Editing a nanobody against tRNA pseudouridine synthase A

The nanobody covered a patch of strands and loops on tRNA pseudouridine synthase A from Bacillota, where acidic side chains lay among threonines, a tyrosine, a proline and exposed backbone. All structures and outcomes here were computed, and none was measured.

Target sequence: MRNILLTLSYKGTRYHGSQVQKNALSVTQVVQDAIQAVYHQRYDIKGCSRTDAGVHANMYCLNFRTESPMPVRKIPLALNAHLPGDISVYRAQQVPDDFHARYSCSEKEYVYKLLDTRFGSPFYEELSYVRGFGLNADDLHRQAQQLVGTHDFRAFCSQKTDQQNTTRTVSHFSVQRCGDLVTFTVRADGFLYNMVRIMVGTLIGLGTGTVHHRIDTILNSGDRSLAGHTAPARGLYLNRVFYPDIRP

Starting nanobody: QVQLVESGGGSVQAGGSLRLSCAASGYTSRIRVMGWFRQAPGKEREGVAALKVVNGFTYYADSVKGRFTVSLDNAKNTVYLQMNSLKPEDTALYYCAAGRGAFNGEFVPEAFSYWGQGTQVTVSA

Predicted starting complex, target first:
Amino acid sequence: MRNILLTLSYKGTRYHGSQVQKNALSVTQVVQDAIQAVYHQRYDIKGCSRTDAGVHANMYCLNFRTESPMPVRKIPLALNAHLPGDISVYRAQQVPDDFHARYSCSEKEYVYKLLDTRFGSPFYEELSYVRGFGLNADDLHRQAQQLVGTHDFRAFCSQKTDQQNTTRTVSHFSVQRCGDLVTFTVRADGFLYNMVRIMVGTLIGLGTGTVHHRIDTILNSGDRSLAGHTAPARGLYLNRVFYPDIRP
Amino acid sequence: QVQLVESGGGSVQAGGSLRLSCAASGYTSRIRVMGWFRQAPGKEREGVAALKVVNGFTYYADSVKGRFTVSLDNAKNTVYLQMNSLKPEDTALYYCAAGRGAFNGEFVPEAFSYWGQGTQVTVSA
């Protein structure tokens, strides 16, 4: 019995998230079908994260256990022959028997892409949030530092939960501009439902004057209504997943 | 490899206190969470308390909040569970556990890679 870790990328535009759903196409269902086509059986697939409908991934990790002797180096090519062009497996590796793609994860990194232009972008409309806000990225970067550290992030979550489950540690938050592209990068030990999209929507709102409170005030309030709107899924990328002893 | 060794179990009357210790040895630099589970006869193993190594933030099961305190001595690589106001329903085999992944309050055994042998705590009425 071998524990196999797959590392893959996908454009999320036509998918209703990563998790299998009864009446909707999901990334995991498509990957499961490719696995069945190659191995002639289904496996219990452990995904690193749940990504929402329309969210992309540069690095998505999943693992499954198999008795198949297929050489690890051949697995990506075999699977990609059965995957559509918007999903690509680019690495497979054997991992320890106790490895779990979700629970062995020490940190995740998301990137949010905003194309800050009042003109359209036919190449990037599905790959970024295209809107001419006129943001000052350096100013938003300075404000975003209030999100770094260990906080109760209940104000940046779409669902109520108990206090103990809403504390997270953000190790990095940057906002950088290159031309019209504003890139938000955030790394944390975990994220609440819609957390990154709400953080980005809040920063946008601070930049446009539609959010009226400092980030530290919003954090201390625990009140979702003080934060900004949930930024669109099409700008969000699961960018990196970190494991202590594994490089995906 | 990491080894976890529990100590401090024993028998006590209801209302009493016990302090459990768990010493970690071996390659401990990658441990991100340490904590305690317990298992009573005929019941499933359940989470009790845990702490994040990087910042000391703590999590507790609802049944022990206000009575139990988890703490870490970094110099000794030792996690403690101070158990006060003990009740007969706290009777169980207590396991130390350590994990290398992020911990956000979900007491799932799969999140913990290393386990001790357990120490018995018995609380008499």

Numbering is sequential along each chain, not an antibody scheme. At the start, binder A102 in CDR3 made a backbone-to-backbone hydrogen bond with target C105, while binder V108, E110 and A111 gathered around target Y103. Salt bridges linked binder R30 and R100 to target D245, and binder K52 to target D189.

The first mutant combined R30I in CDR1, F57R in CDR2 and V108P in CDR3, and was predicted to bind worse than the start. The original residues had met target P244 and D245, T167, and Y103, respectively. The mutant could not be placed reliably, so its contacts gave no explanation, and it was dropped.

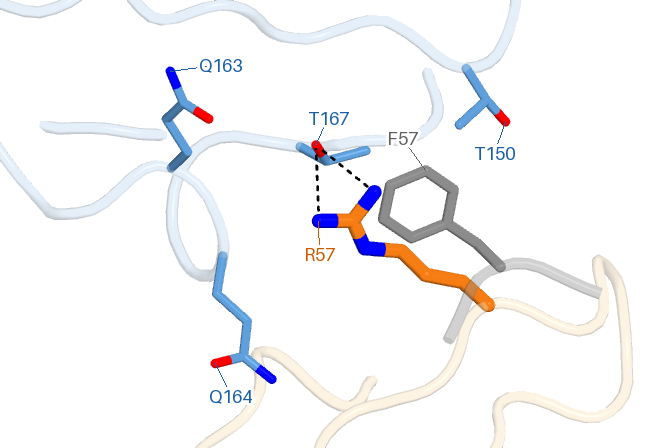
F57R is shown with the old side chain in gray, the new in orange, and target T150, Q163, Q164 and T167 in blue. Here and below, any dashes link polar atoms that lie close in one sampled model; the description keeps to bonds found in a majority of the models.

F57Y alone left predicted binding essentially unchanged. Either ring rested against target T167, suggesting that the added hydroxyl offered little. The start remained the running best.

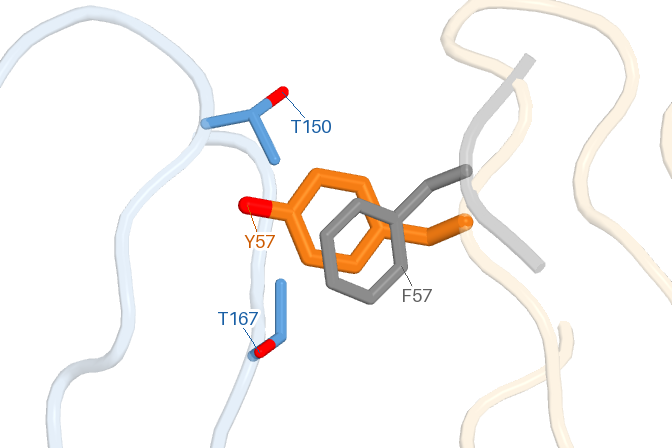
F57Y is shown beside target T150 and T167.

Pairing F57I with N104F in CDR3 improved predicted binding. Binder I57 kept the contact with target T167. Binder N104 had touched target R168 and hydrogen-bonded to the D189 backbone, whereas the phenylalanine lay across R168, D189 and G190. Broader packing may have outweighed that lost bond and a lost contact between binder A102 and target S106, though neither edit was tested alone. Both were carried forward.

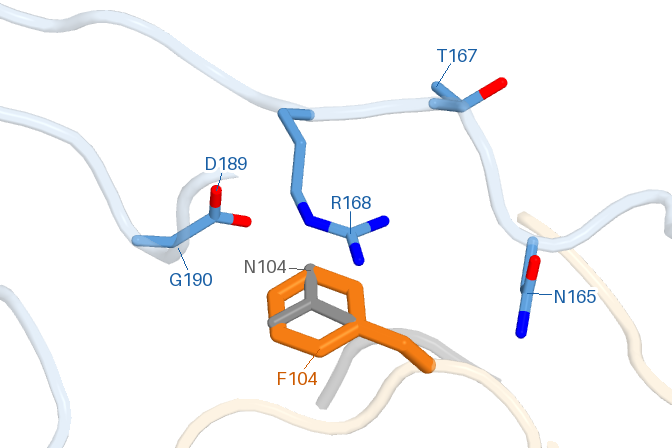
N104F is shown with target N165, T167, R168, D189 and G190.

With F104W and E106D, both in CDR3, the modelled interaction became much weaker. Tryptophan still met target R168 and G190 but no longer D189, and the shorter aspartate only grazed target R102, where glutamate had formed a salt bridge. Either a poorly fitting ring or the lost charge pair could have been responsible. The running best stood.

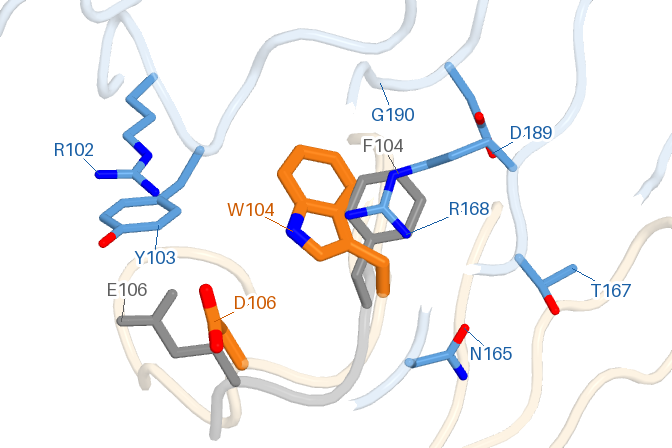
F104W and E106D are shown with target R102, Y103, R168, D189 and G190.

The mutant carrying I57N, F104D and A111Y underperformed the running best by a wide margin in silico. The old side chains had covered target T167, the R168 patch and Y103, and no dependable binding mode emerged for the new ones. Putting a carboxylate near target D189 was plausibly unfavorable, but its effect could not be separated from the others. All three edits were discarded.

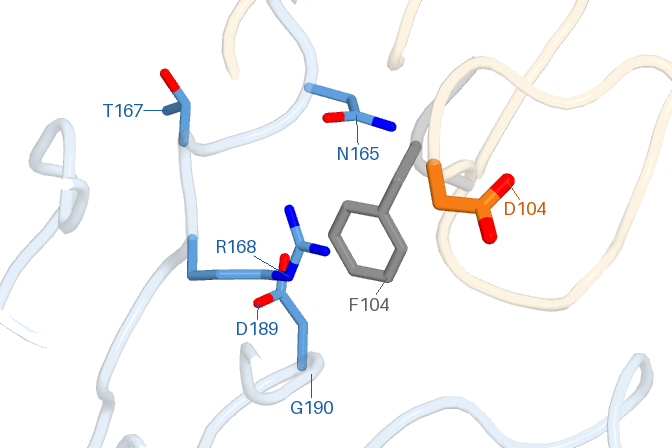
F104D is overlaid on the earlier design's pose, near target R168, D189 and G190.

Editing consecutive CDR3 residues with R100N, G101T and A102P sharply reduced predicted binding. Binder R100 had formed salt bridges with target D98 and D245, G101 had skimmed target Y103 through S106, and A102 had bonded to the target C105 backbone. The mutant's placement was uncertain. Asparagine lacks the charge, threonine adds bulk and proline has no backbone NH, so any of them might have disrupted this segment. None was kept.

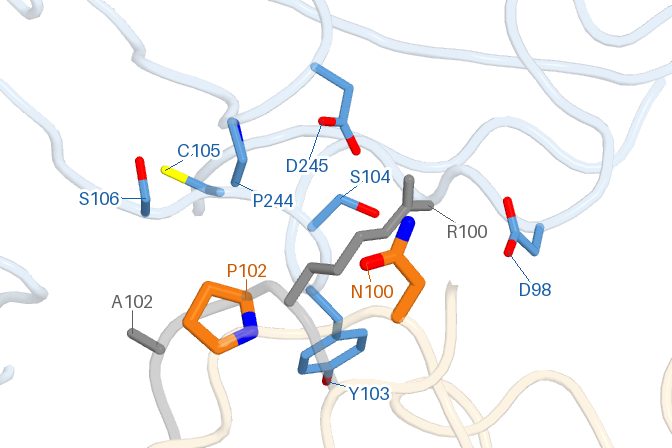
A102P and R100N are shown with target D98, C105, S106, P244 and D245.

R30V, on its own, was expected to give a stronger binder. Valine kept the packing against target P244 but gave up arginine's hydrogen bond to that backbone and its salt bridge with D245. Binder R32 shifted from target S106 to P244, and binder I57 lost touch with target T167. A compact nonpolar group may have suited the proline ring, and exposed salt bridges often contribute little. This became the running best.

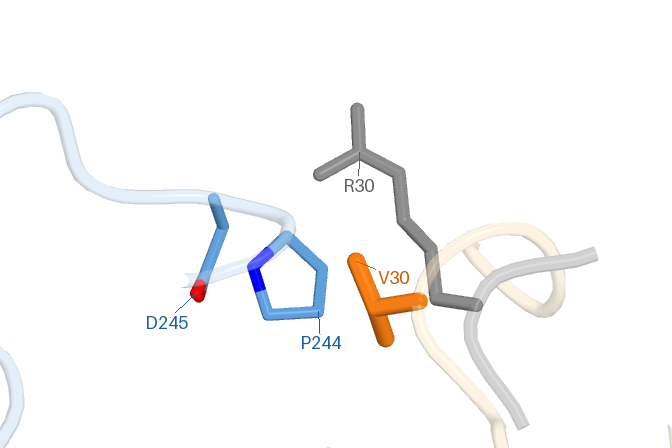
R30V is shown beside target P244 and D245.

K52Y in CDR2 strengthened the modelled interaction. Lysine's salt bridge with target D189 gave way to a tyrosine that both hydrogen-bonded to that residue and lay against it. Binder V54 also gained contact with target T169, and binder I57 returned to target T167, suggesting that the whole loop sat more snugly. The edit was retained.

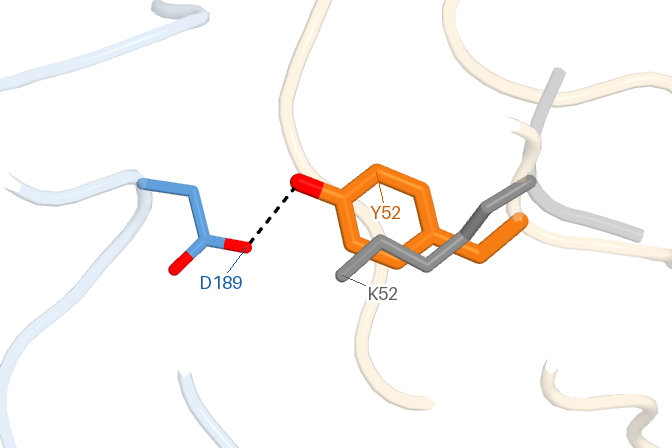
K52Y is shown with target D189.

A mutant joining V54L in CDR2 with E106D and P109L in CDR3 was predicted to bind better. Binder L54 reached target D189 while keeping valine's contact with T169. Binder D106 only brushed target Y103, losing glutamate's hydrogen bond and packing there and its salt bridge to target R102. Binder position 109 had no consistent contact before or after. Leucine's longer reach was a plausible but unisolated source of the gain, and all three edits were carried forward. That E106D was tolerated here also cast suspicion on F104W in the earlier pair.

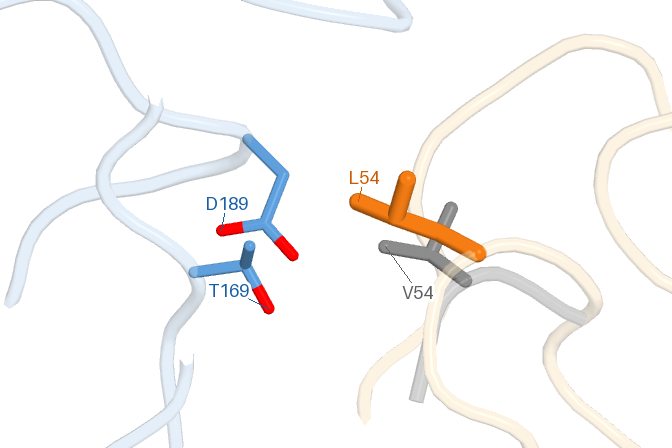
V54L is shown with target T169 and D189.

A102G with S113Y, both in CDR3, was expected to make a far weaker binder. Besides its backbone bond, binder A102 had leaned on target D189, while binder S113 had sat against target D98. The model found no convincing arrangement for the mutant. Glycine may have loosened the loop, or tyrosine may have crowded the interface. The running best was unaltered.

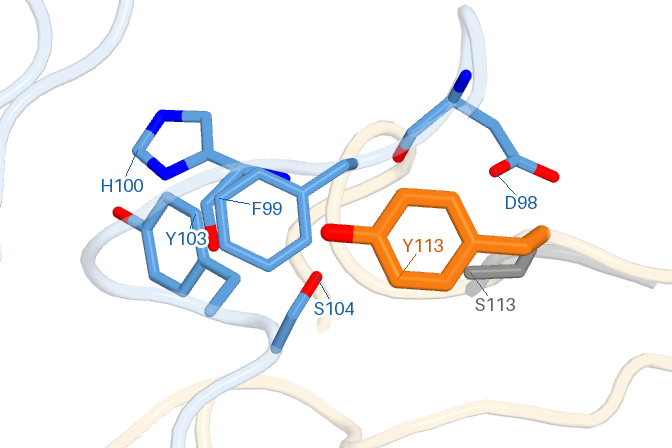
S113Y is overlaid on the earlier design's pose, near target D98, F99, H100 and Y103.

After A111V in CDR3, predicted binding stayed about the same. Valine touched target Y103 as alanine had, so the extra methyl groups apparently fitted without helping. Alanine was kept.

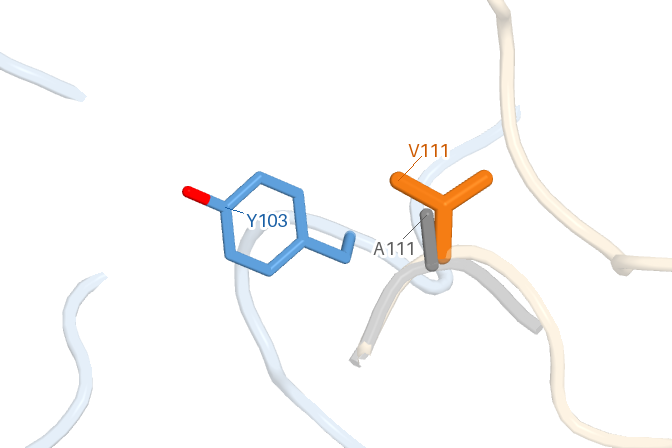
A111V is shown beside target Y103.

The neighboring edit E110L made no clear difference to the modelled interaction. Glutamate had contacted target H100 and Y103, while leucine met only Y103. Neither the charge nor the histidine contact seemed essential, and the edit was not adopted.

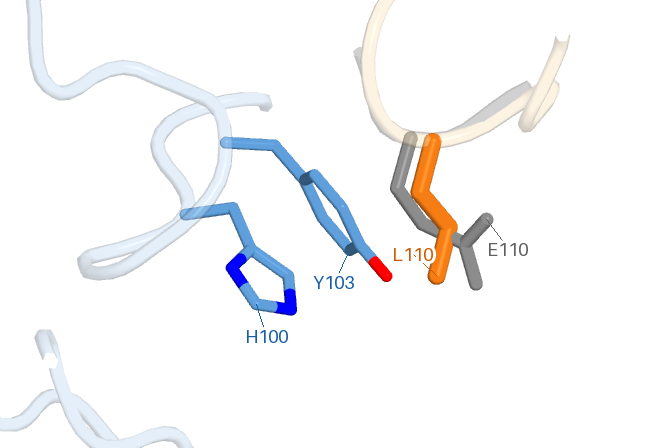
E110L is shown with target H100 and Y103.

Together, R32L in CDR1 and I57V in CDR2 reduced predicted binding. Leucine kept arginine's contact with target S106 but not with P244, and valine no longer held steadily against target T167. Binder R100 also lost its packing against target P244. These shorter side chains may have given up more than a new hydrogen bond from binder Y59 to target N165 could repay. The pair was set aside.

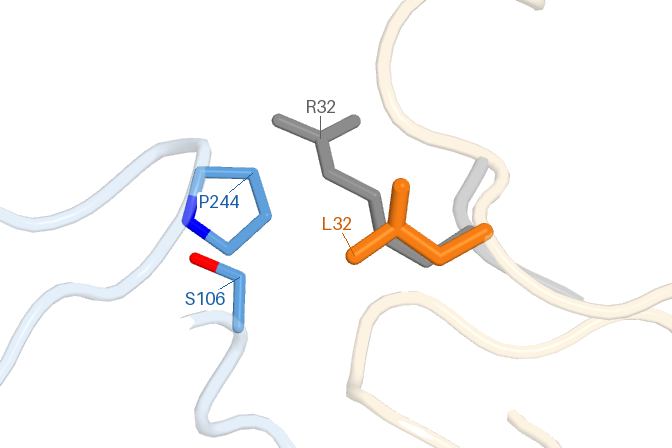
R32L is shown with target S106 and P244.

The combination of V30L, R32K and Y52S underperformed the running best in silico. Binder L30 touched target D245 as well as P244, and binder K32 preserved the contacts with target S106 and P244. Serine, however, lost tyrosine's hold on target D189, and binder L54 lost that contact too. Binder N55 gained a hydrogen bond to target T169, and binder A102 gained contact with target S106. Uncovering D189 seemed the likeliest cost, although no edit was isolated. None was carried forward.

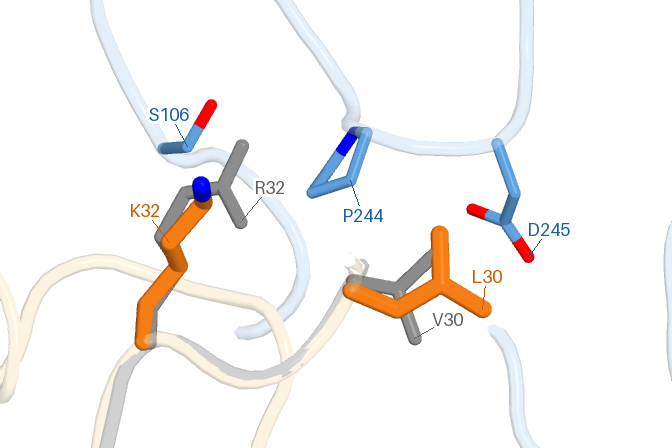
V30L and R32K are shown with target S106, P244 and D245.

The mutant with R32F, G101K and A111G was predicted to bind much worse. Binder R32 had lain against target S106 and P244, and binder A111 against target Y103. With no trustworthy placement, the new contacts were unknown. Lysine might not have fitted where binder G101 passed close to the target, consistent with the earlier mutant containing G101T, but both carried other edits. These edits were dropped.

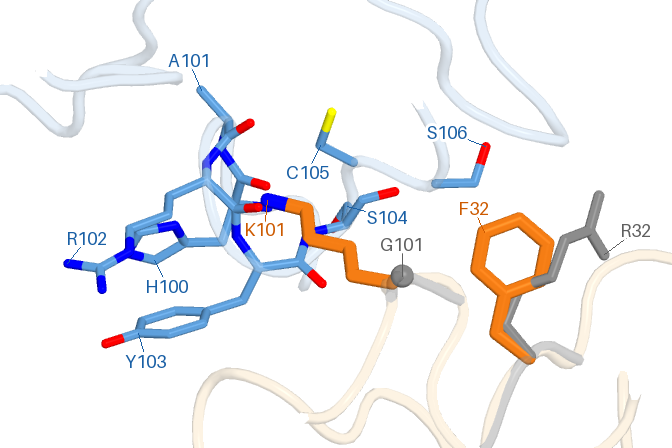
G101K and R32F are overlaid on the earlier design's pose, with target H100 through S106.

The overall best design carried R30V, K52Y, V54L, F57I, N104F, E106D and P109L. It was predicted to bind far better than the start, with a confidently modelled interface.

Final nanobody: QVQLVESGGGSVQAGGSLRLSCAASGYTSVIRVMGWFRQAPGKEREGVAALYVLNGITYYADSVKGRFTVSLDNAKNTVYLQMNSLKPEDTALYYCAAGRGAFFGDFVLEAFSYWGQGTQVTVSA

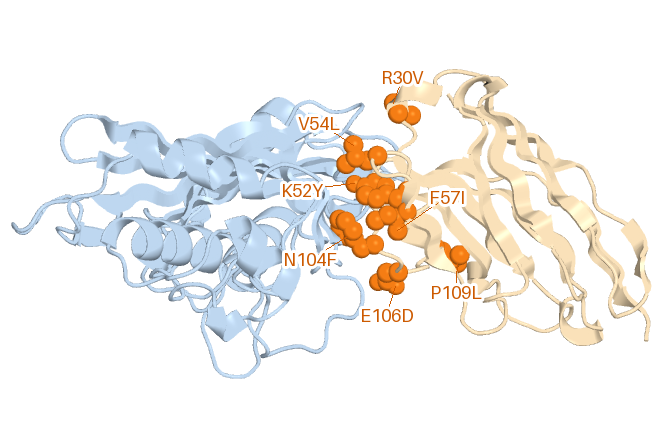
The final complex is shown with the target in pale blue, the binder in pale orange, and side chains that differ from the start as orange spheres.

For this target, the predictions favored close packing around D189, even at the expense of a salt bridge. Binder Y52 supplied a ring and a hydrogen bond there, L54 spanned target T169 and D189, and F104 covered target R168 and G190. They also favored a compact nonpolar residue at binder position 30 against target P244, and accepted isoleucine or an aromatic ring at position 57 against target T167. Of the gains, only R30V and K52Y were shown individually.

The favored designs kept a long side chain at binder position 32, R100 paired with target D98 and D245, and small residues at binder positions 101 and 102 for backbone pairing with target C105. Binder positions 108, 110 and 111 covered target Y103, where added hydrophobicity at the latter two brought no clear benefit. On the less certain evidence of combined edits, the predictions argued against altering binder positions 100 to 102, shrinking 52 or 57 to serine or valine respectively, making 32 nonpolar, or placing tryptophan or aspartate at 104.